Researcher: The target is bL21, a protein of the large subunit of the bacterial ribosome, and the binder is an 88-residue minibinder.

Target sequence: MATKKKEITTAVAVIELGGKQFIVKEGDKVESEKLAAKEGDTITVKEVLLVNDGVETKVGTPYIEGASVSLKYDREALGEKVEIRKYKAKSRYRRTTGHRQTKSHLTVTGISLK

Starting binder: DWMLKMYEEEVKRLMDEFEEVLNKMPPYDEDVILAREFLNELKKVHAEKKRARKAGRKGEYFSLKELKQIVKHLRNFIDMFSEKLANQ

Here is the predicted structure of the unmutated complex.
Amino acid sequence: MATKKKEITTAVAVIELGGKQFIVKEGDKVESEKLAAKEGDTITVKEVLLVNDGVETKVGTPYIEGASVSLKYDREALGEKVEIRKYKAKSRYRRTTGHRQTKSHLTVTGISLK
Amino acid sequence: DWMLKMYEEEVKRLMDEFEEVLNKMPPYDEDVILAREFLNELKKVHAEKKRARKAGRKGEYFSLKELKQIVKHLRNFIDMFSEKLANQ
Repeated sequence: MATKKKEITTAVAVIELGGKQFIVKEGDKVESEKLAAKEGDTITVKEVLLVNDGVETKVGTPYIEGASVSLKYDREALGEKVEIRKYKAKSRYRRTTGHRQTKSHLTVTGISLK
Repeated sequence: DWMLKMYEEEVKRLMDEFEEVLNKMPPYDEDVILAREFLNELKKVHAEKKRARKAGRKGEYFSLKELKQIVKHLRNFIDMFSEKLANQ
């Protein structure tokens, strides 16, 4: 019986998480809209649009059945402030429209096909 | 049926638009290479599904829900890569 050789050095996937798409590899950090999860949780994303395993690419139409990406929920933290502060000519009245929204910070732990 | 055809044509238009964006970017970029593989495969599947629909082969062509999701994905890809292009 032929044993399947490990030919994959780095798999790449495109996933949908928190309403946005991410191109991810194992080990990547992801900043998503707040998710209902706790630090240390493992999150499995089944909304996988594409997987490239270094040999071939599978494309979902719209999602690849049987594909998943695992992420570890690292922490909830404030995201980077949105820079929409446009200077009106030296208004002393400070109007901030930048809101620091709570974001979920995750690390990709694995890409599984099937 | 009219809605299916409309979204089917919108997918075609967006695939063409996405390709135009990718054509302006370095062909050696790993993200661009991946996006072209995605686009090439989607074009093949879209053509096959369109043929199935015209032939009346139920269950072998895209549903309206699937087409709407593909449209959303293509728009998001176009936005993502257009932003990448603008930052180069």

What does the site look like?

Modeller: All structures and binding effects here are computed, not measured. The target's strands present a hydrophobic patch of V12, V14, I23, L49, L50 and V59, alongside polar E16, Q21, N52 and T57. Its loops add K25, T61, P62 and Y63. The binder covers this site mainly with helices 2 and 3. Each candidate is compared with the template, meaning the best design so far.

Researcher: What does E41F+M80L do?

Modeller: It scores below the template. Binder E41, on helix 2, originally rests against target V59, and binder M80, on helix 3, against target Q21 and I23. The candidate has no reliable placement on the target, and the effects of the two changes cannot be separated.

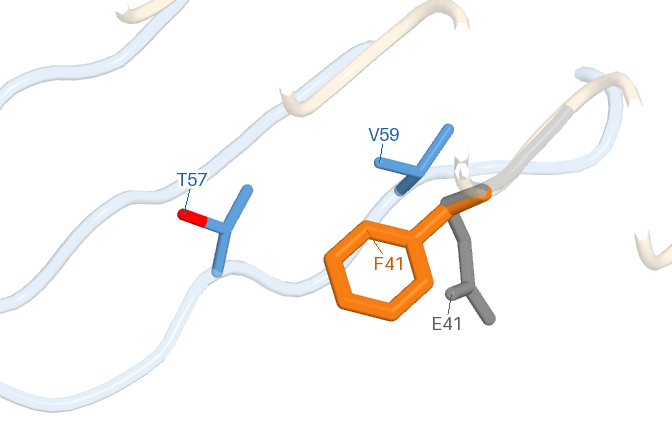
E41F overlaid on the template's pose near target T57 and V59, with the old side chain gray, the new one orange and target residues blue. Each close-up shows one of several predicted models, with close polar atoms joined by dashes; the description keeps to bonds found in a majority of the models.

Researcher: And E30D?

Modeller: Predicted binding is about the same, so the template stays. Binder E30 on helix 2 forms a salt bridge with target K25, whereas the shorter aspartate finds no lasting partner. Binder Q69 gains contact with target Y63, so the bridge may be dispensable or its loss offset.

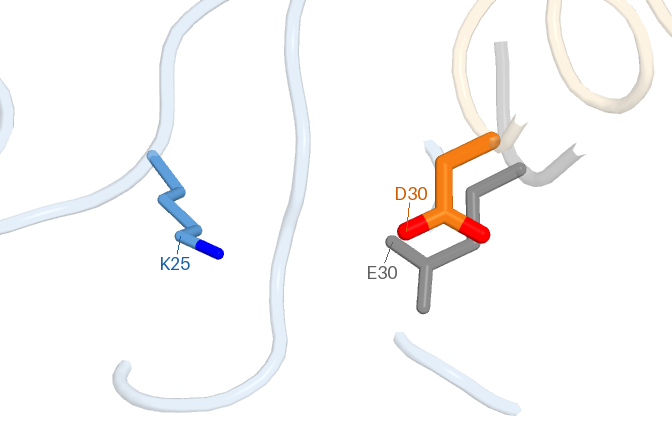
E30D beside target K25.

Researcher: How does E41Y fare?

Modeller: It is a poorer predicted binder. Glutamate lies against target V59, but with tyrosine the binder's position is uncertain. A nonpolar neighbour does not necessarily make an aromatic ring suitable.

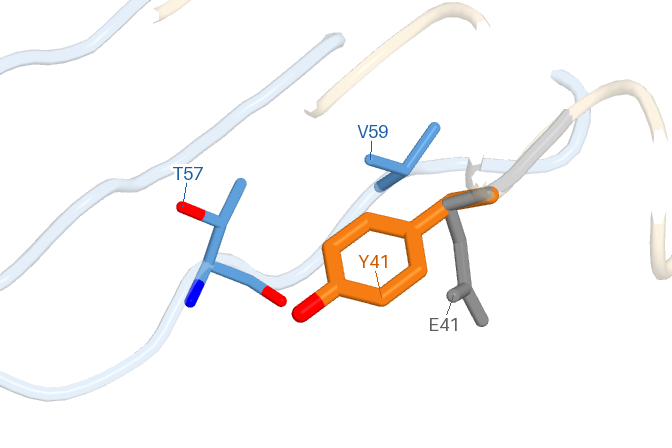
E41Y overlaid on the template's pose, with target T57 and V59.

Researcher: What about E37L?

Modeller: It scores roughly level with the template and is not kept. Binder E37 on helix 2 hydrogen-bonds to target N52 and T57 and leans on the latter. Leucine only grazes them, and binder L34 loses contact with target N52. Those hydrogen bonds appear not to be essential.

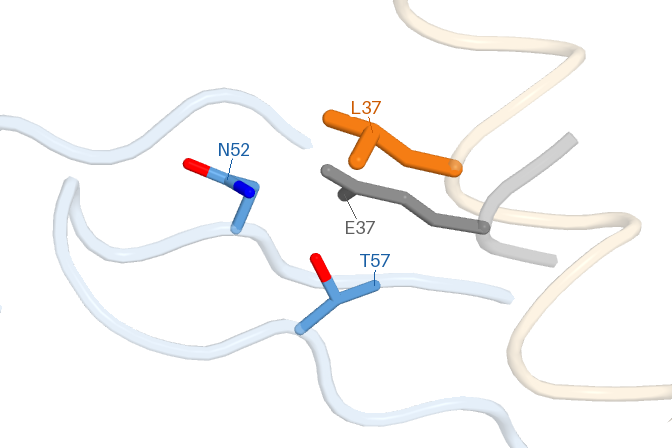
E37L with target N52 and T57.

Researcher: What happens with K72R?

Modeller: The modelled interface improves, and this becomes the template. At this helix 3 position, lysine and arginine both form a salt bridge with target E16, but now binder H73 also hydrogen-bonds to target Y63. Arginine's longer reach and broad charged group may hold the bridge while letting its neighbour settle better.

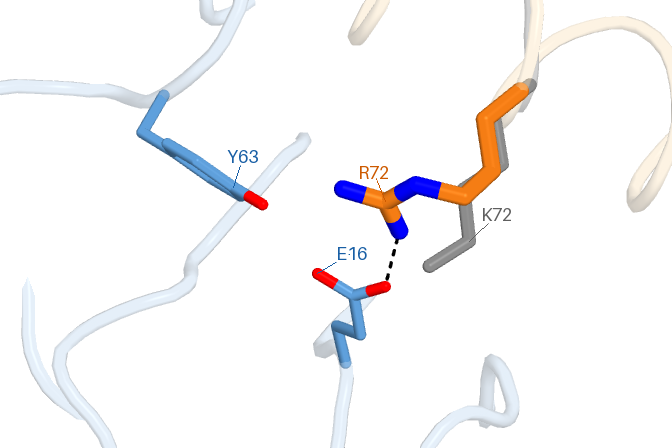
K72R with target E16 and Y63.

Researcher: And L34M?

Modeller: It is predicted to diminish binding sharply. Binder L34 on helix 2 nestles against target V12, L50 and N52, while the methionine candidate has no dependable pose. Both residues are hydrophobic, so leucine's compact, branched shape probably matters.

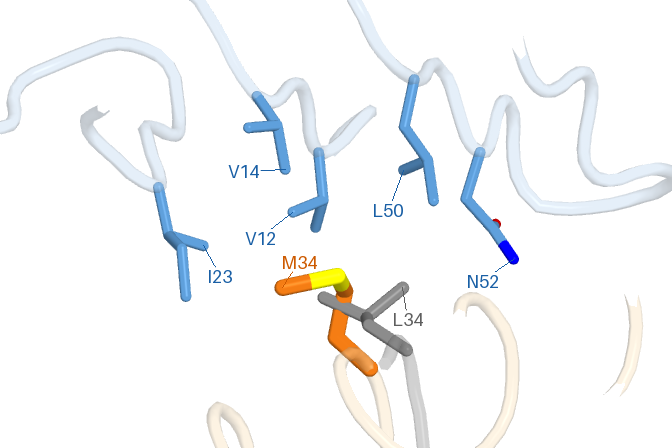
L34M among target V12, V14, I23, L50 and N52.

Researcher: What does L34F+E37N give?

Modeller: A far poorer predicted binder. In the template, L34 meets target V12, L50 and N52, and E37 bonds to target N52 and T57. The candidate cannot be placed with confidence. A ring may fit badly where leucine sits, but the shorter asparagine could also be responsible.

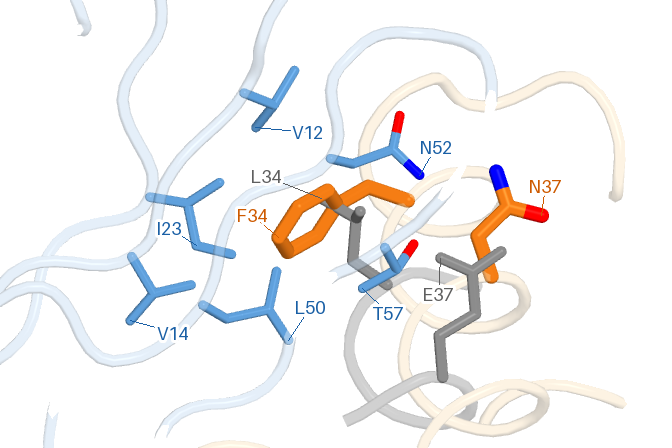
L34F+E37N with target V12, L50, N52 and T57 among the residues drawn.

Researcher: How about N23D+E41H?

Modeller: The modelled interface deteriorates. Binder position 23, on helix 1, has no stable target contact either way. Histidine keeps glutamate's contact with target V59, but binder F62 loses target T61, and binder E66 and I70 lose target P62. A looser hold on that loop may be the cost, though neither change is isolated.

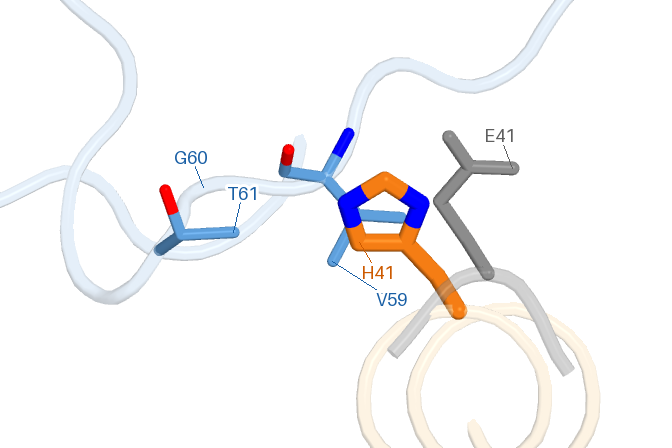
E41H near target V59, G60 and T61.

Researcher: And E66R?

Modeller: This one scores below the template. Binder E66 on helix 3 sits against target P62. Arginine retains that contact and adds a hydrogen bond to the backbone of target T61, but binder I70 parts from the proline. The new bond may not repay the lost packing.

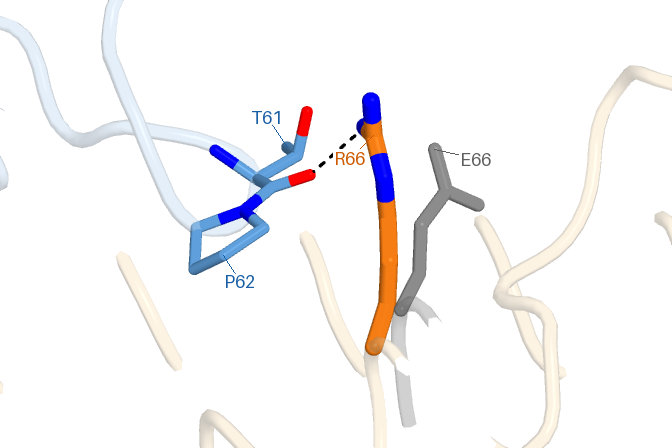
E66R beside target T61 and P62.

Researcher: What about E66L?

Modeller: It scores far below the template. Glutamate's contact with target P62 gives way to an uncertain pose, so contacts cannot explain the drop. Since arginine also loses ground, the negative charge may matter here.

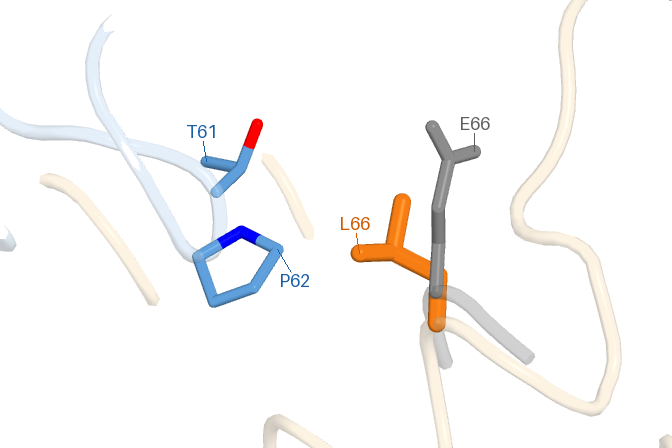
E66L beside target T61 and P62.

Researcher: What does E41D do?

Modeller: It is predicted to diminish binding. The binder adopts a different pose, with aspartate against target N52 instead of V59. The charge is unchanged, so glutamate's length and flexibility may be what count, which would also fit the results with rings at this position.

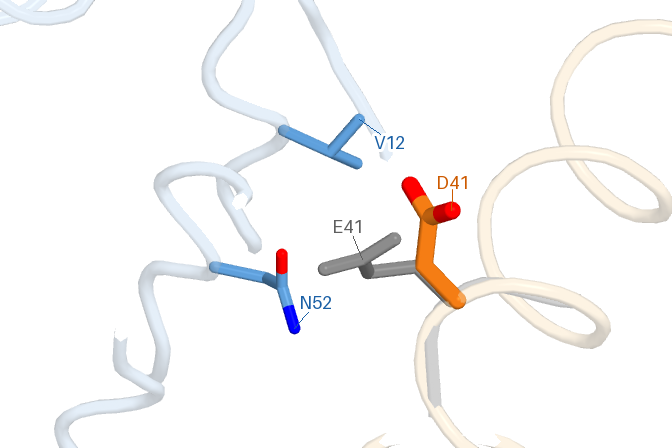
E41D near target V12 and N52, with the old binder overlaid on the new pose.

Researcher: And E37A?

Modeller: The modelled interface deteriorates greatly. Alanine keeps none of glutamate's contacts with target N52 and T57, and binder I70 loses target P62. Leucine is tolerated without the hydrogen bonds, so this position seems to need enough side chain to reach the target.

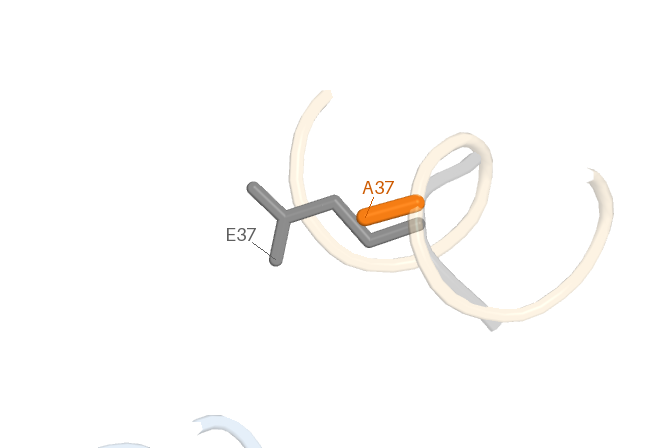
E37A, with the old binder overlaid on the new pose and no target residue near enough to draw.

Researcher: How does K12D+A35L fare?

Modeller: It is predicted to boost binding, and both changes enter the template. Binder position 12, on helix 1, has no lasting target contact before or after. On helix 2, L35 reaches target I23, which alanine does not. Binder N76 gains a hydrogen bond to target Q21, while binder H73 loses its backbone hydrogen bond to that residue. The added hydrophobic contact is a plausible cause, but the charge reversal may contribute.

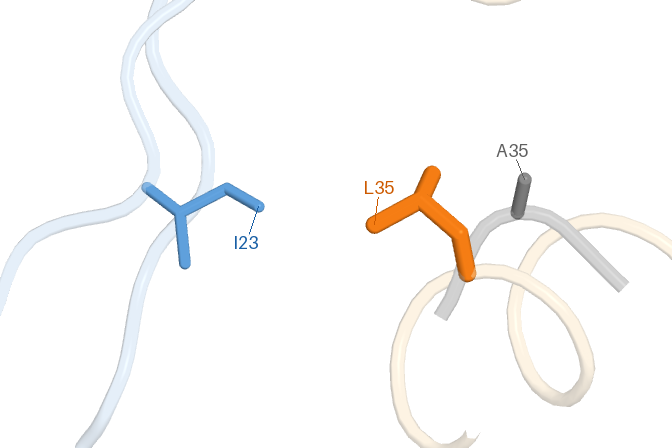
A35L beside target I23.

Researcher: What about F38Y?

Modeller: It is a far better predicted binder and becomes the template. Tyrosine on helix 2 preserves phenylalanine's packing against target L50 and V59. Binder L42 now touches target T61, and binder H73 hydrogen-bonds to target E16 and regains its backbone bond with target Q21. The new hydroxyl has no evident partner, so it may act by adjusting how the helices sit.

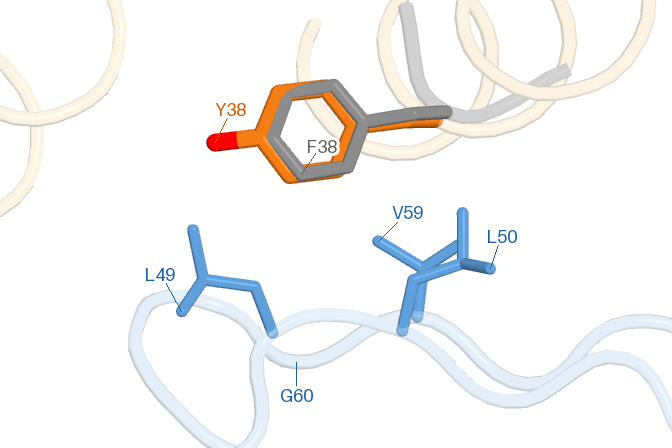
F38Y with target L49, L50, V59 and G60.

Researcher: And R72K+F77V?

Modeller: The pair scores far below the template. Binder R72 bridges to target E16, and binder F77, also on helix 3, covers target V14, Q21 and L49. No trustworthy pose emerges after the changes. Valine probably leaves that patch underfilled, but the return to lysine also undoes an earlier gain, so valine cannot take all the blame.

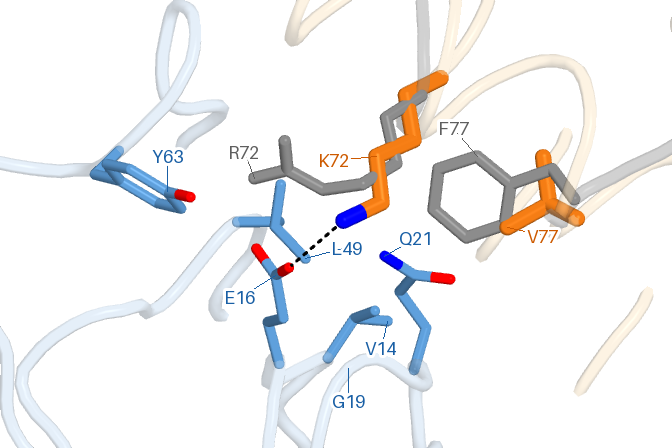
R72K+F77V with target V14, E16, G19, Q21, L49 and Y63.

Researcher: What does L42V do?

Modeller: The modelled interface is about as good, and the template stays. Binder L42 on helix 2 rests on target T61, whereas the smaller valine only brushes target V59 and T61. Binder F77 also loses contact with target Q21. Neither loss seems to cost much.

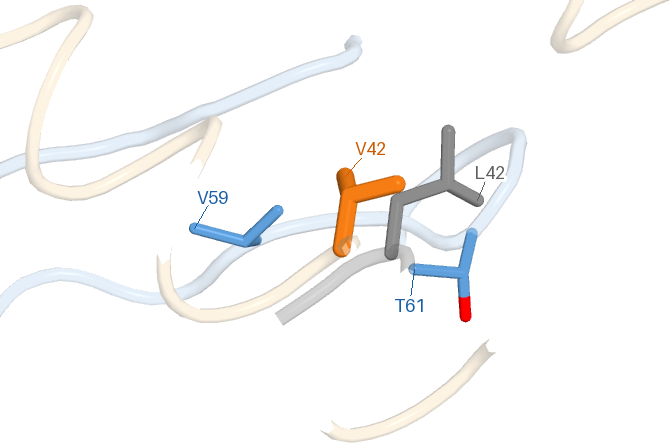
L42V near target V59 and T61.

Researcher: Which design is best overall?

Modeller: The one carrying K12D+A35L+F38Y+K72R. It scores far above the starting binder, and its interface is predicted with confidence.

Its sequence: DWMLKMYEEEVDRLMDEFEEVLNKMPPYDEDVILLREYLNELKKVHAEKKRARKAGRKGEYFSLKELKQIVRHLRNFIDMFSEKLANQ

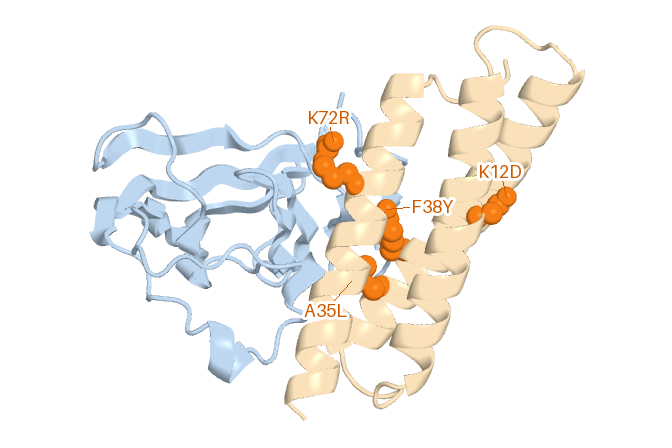
The whole final complex, with the target pale blue, the binder pale orange and side chains that differ from the start as orange spheres.

Researcher: So what does this target want from a binder?

Modeller: The predictions favor well-fitted hydrophobic side chains over the strands: leucine at binder 34 against target V12 and L50, tyrosine at binder 38 against target L50 and V59, and probably a large ring at binder 77 over target V14 and L49. Leucine at binder 35 may help near target I23, though it appears only together with K12D.

Around that core, they favor arginine at binder 72 for target E16, with binder H73 and N76 hydrogen-bonding among target E16, Q21 and Y63. Glutamate is the preferred residue among those tried at binder 41 and 66, beside target V59 and P62, and binder 37 accepts glutamate or leucine. Binder 30 and 42 tolerate slightly shorter side chains.

On the binder, the predictions argue against methionine at 34, alanine at 37, rings or aspartate at 41, and leucine or arginine at 66. Phenylalanine at 34 and valine at 77 are also suspect, although each is seen only alongside another change.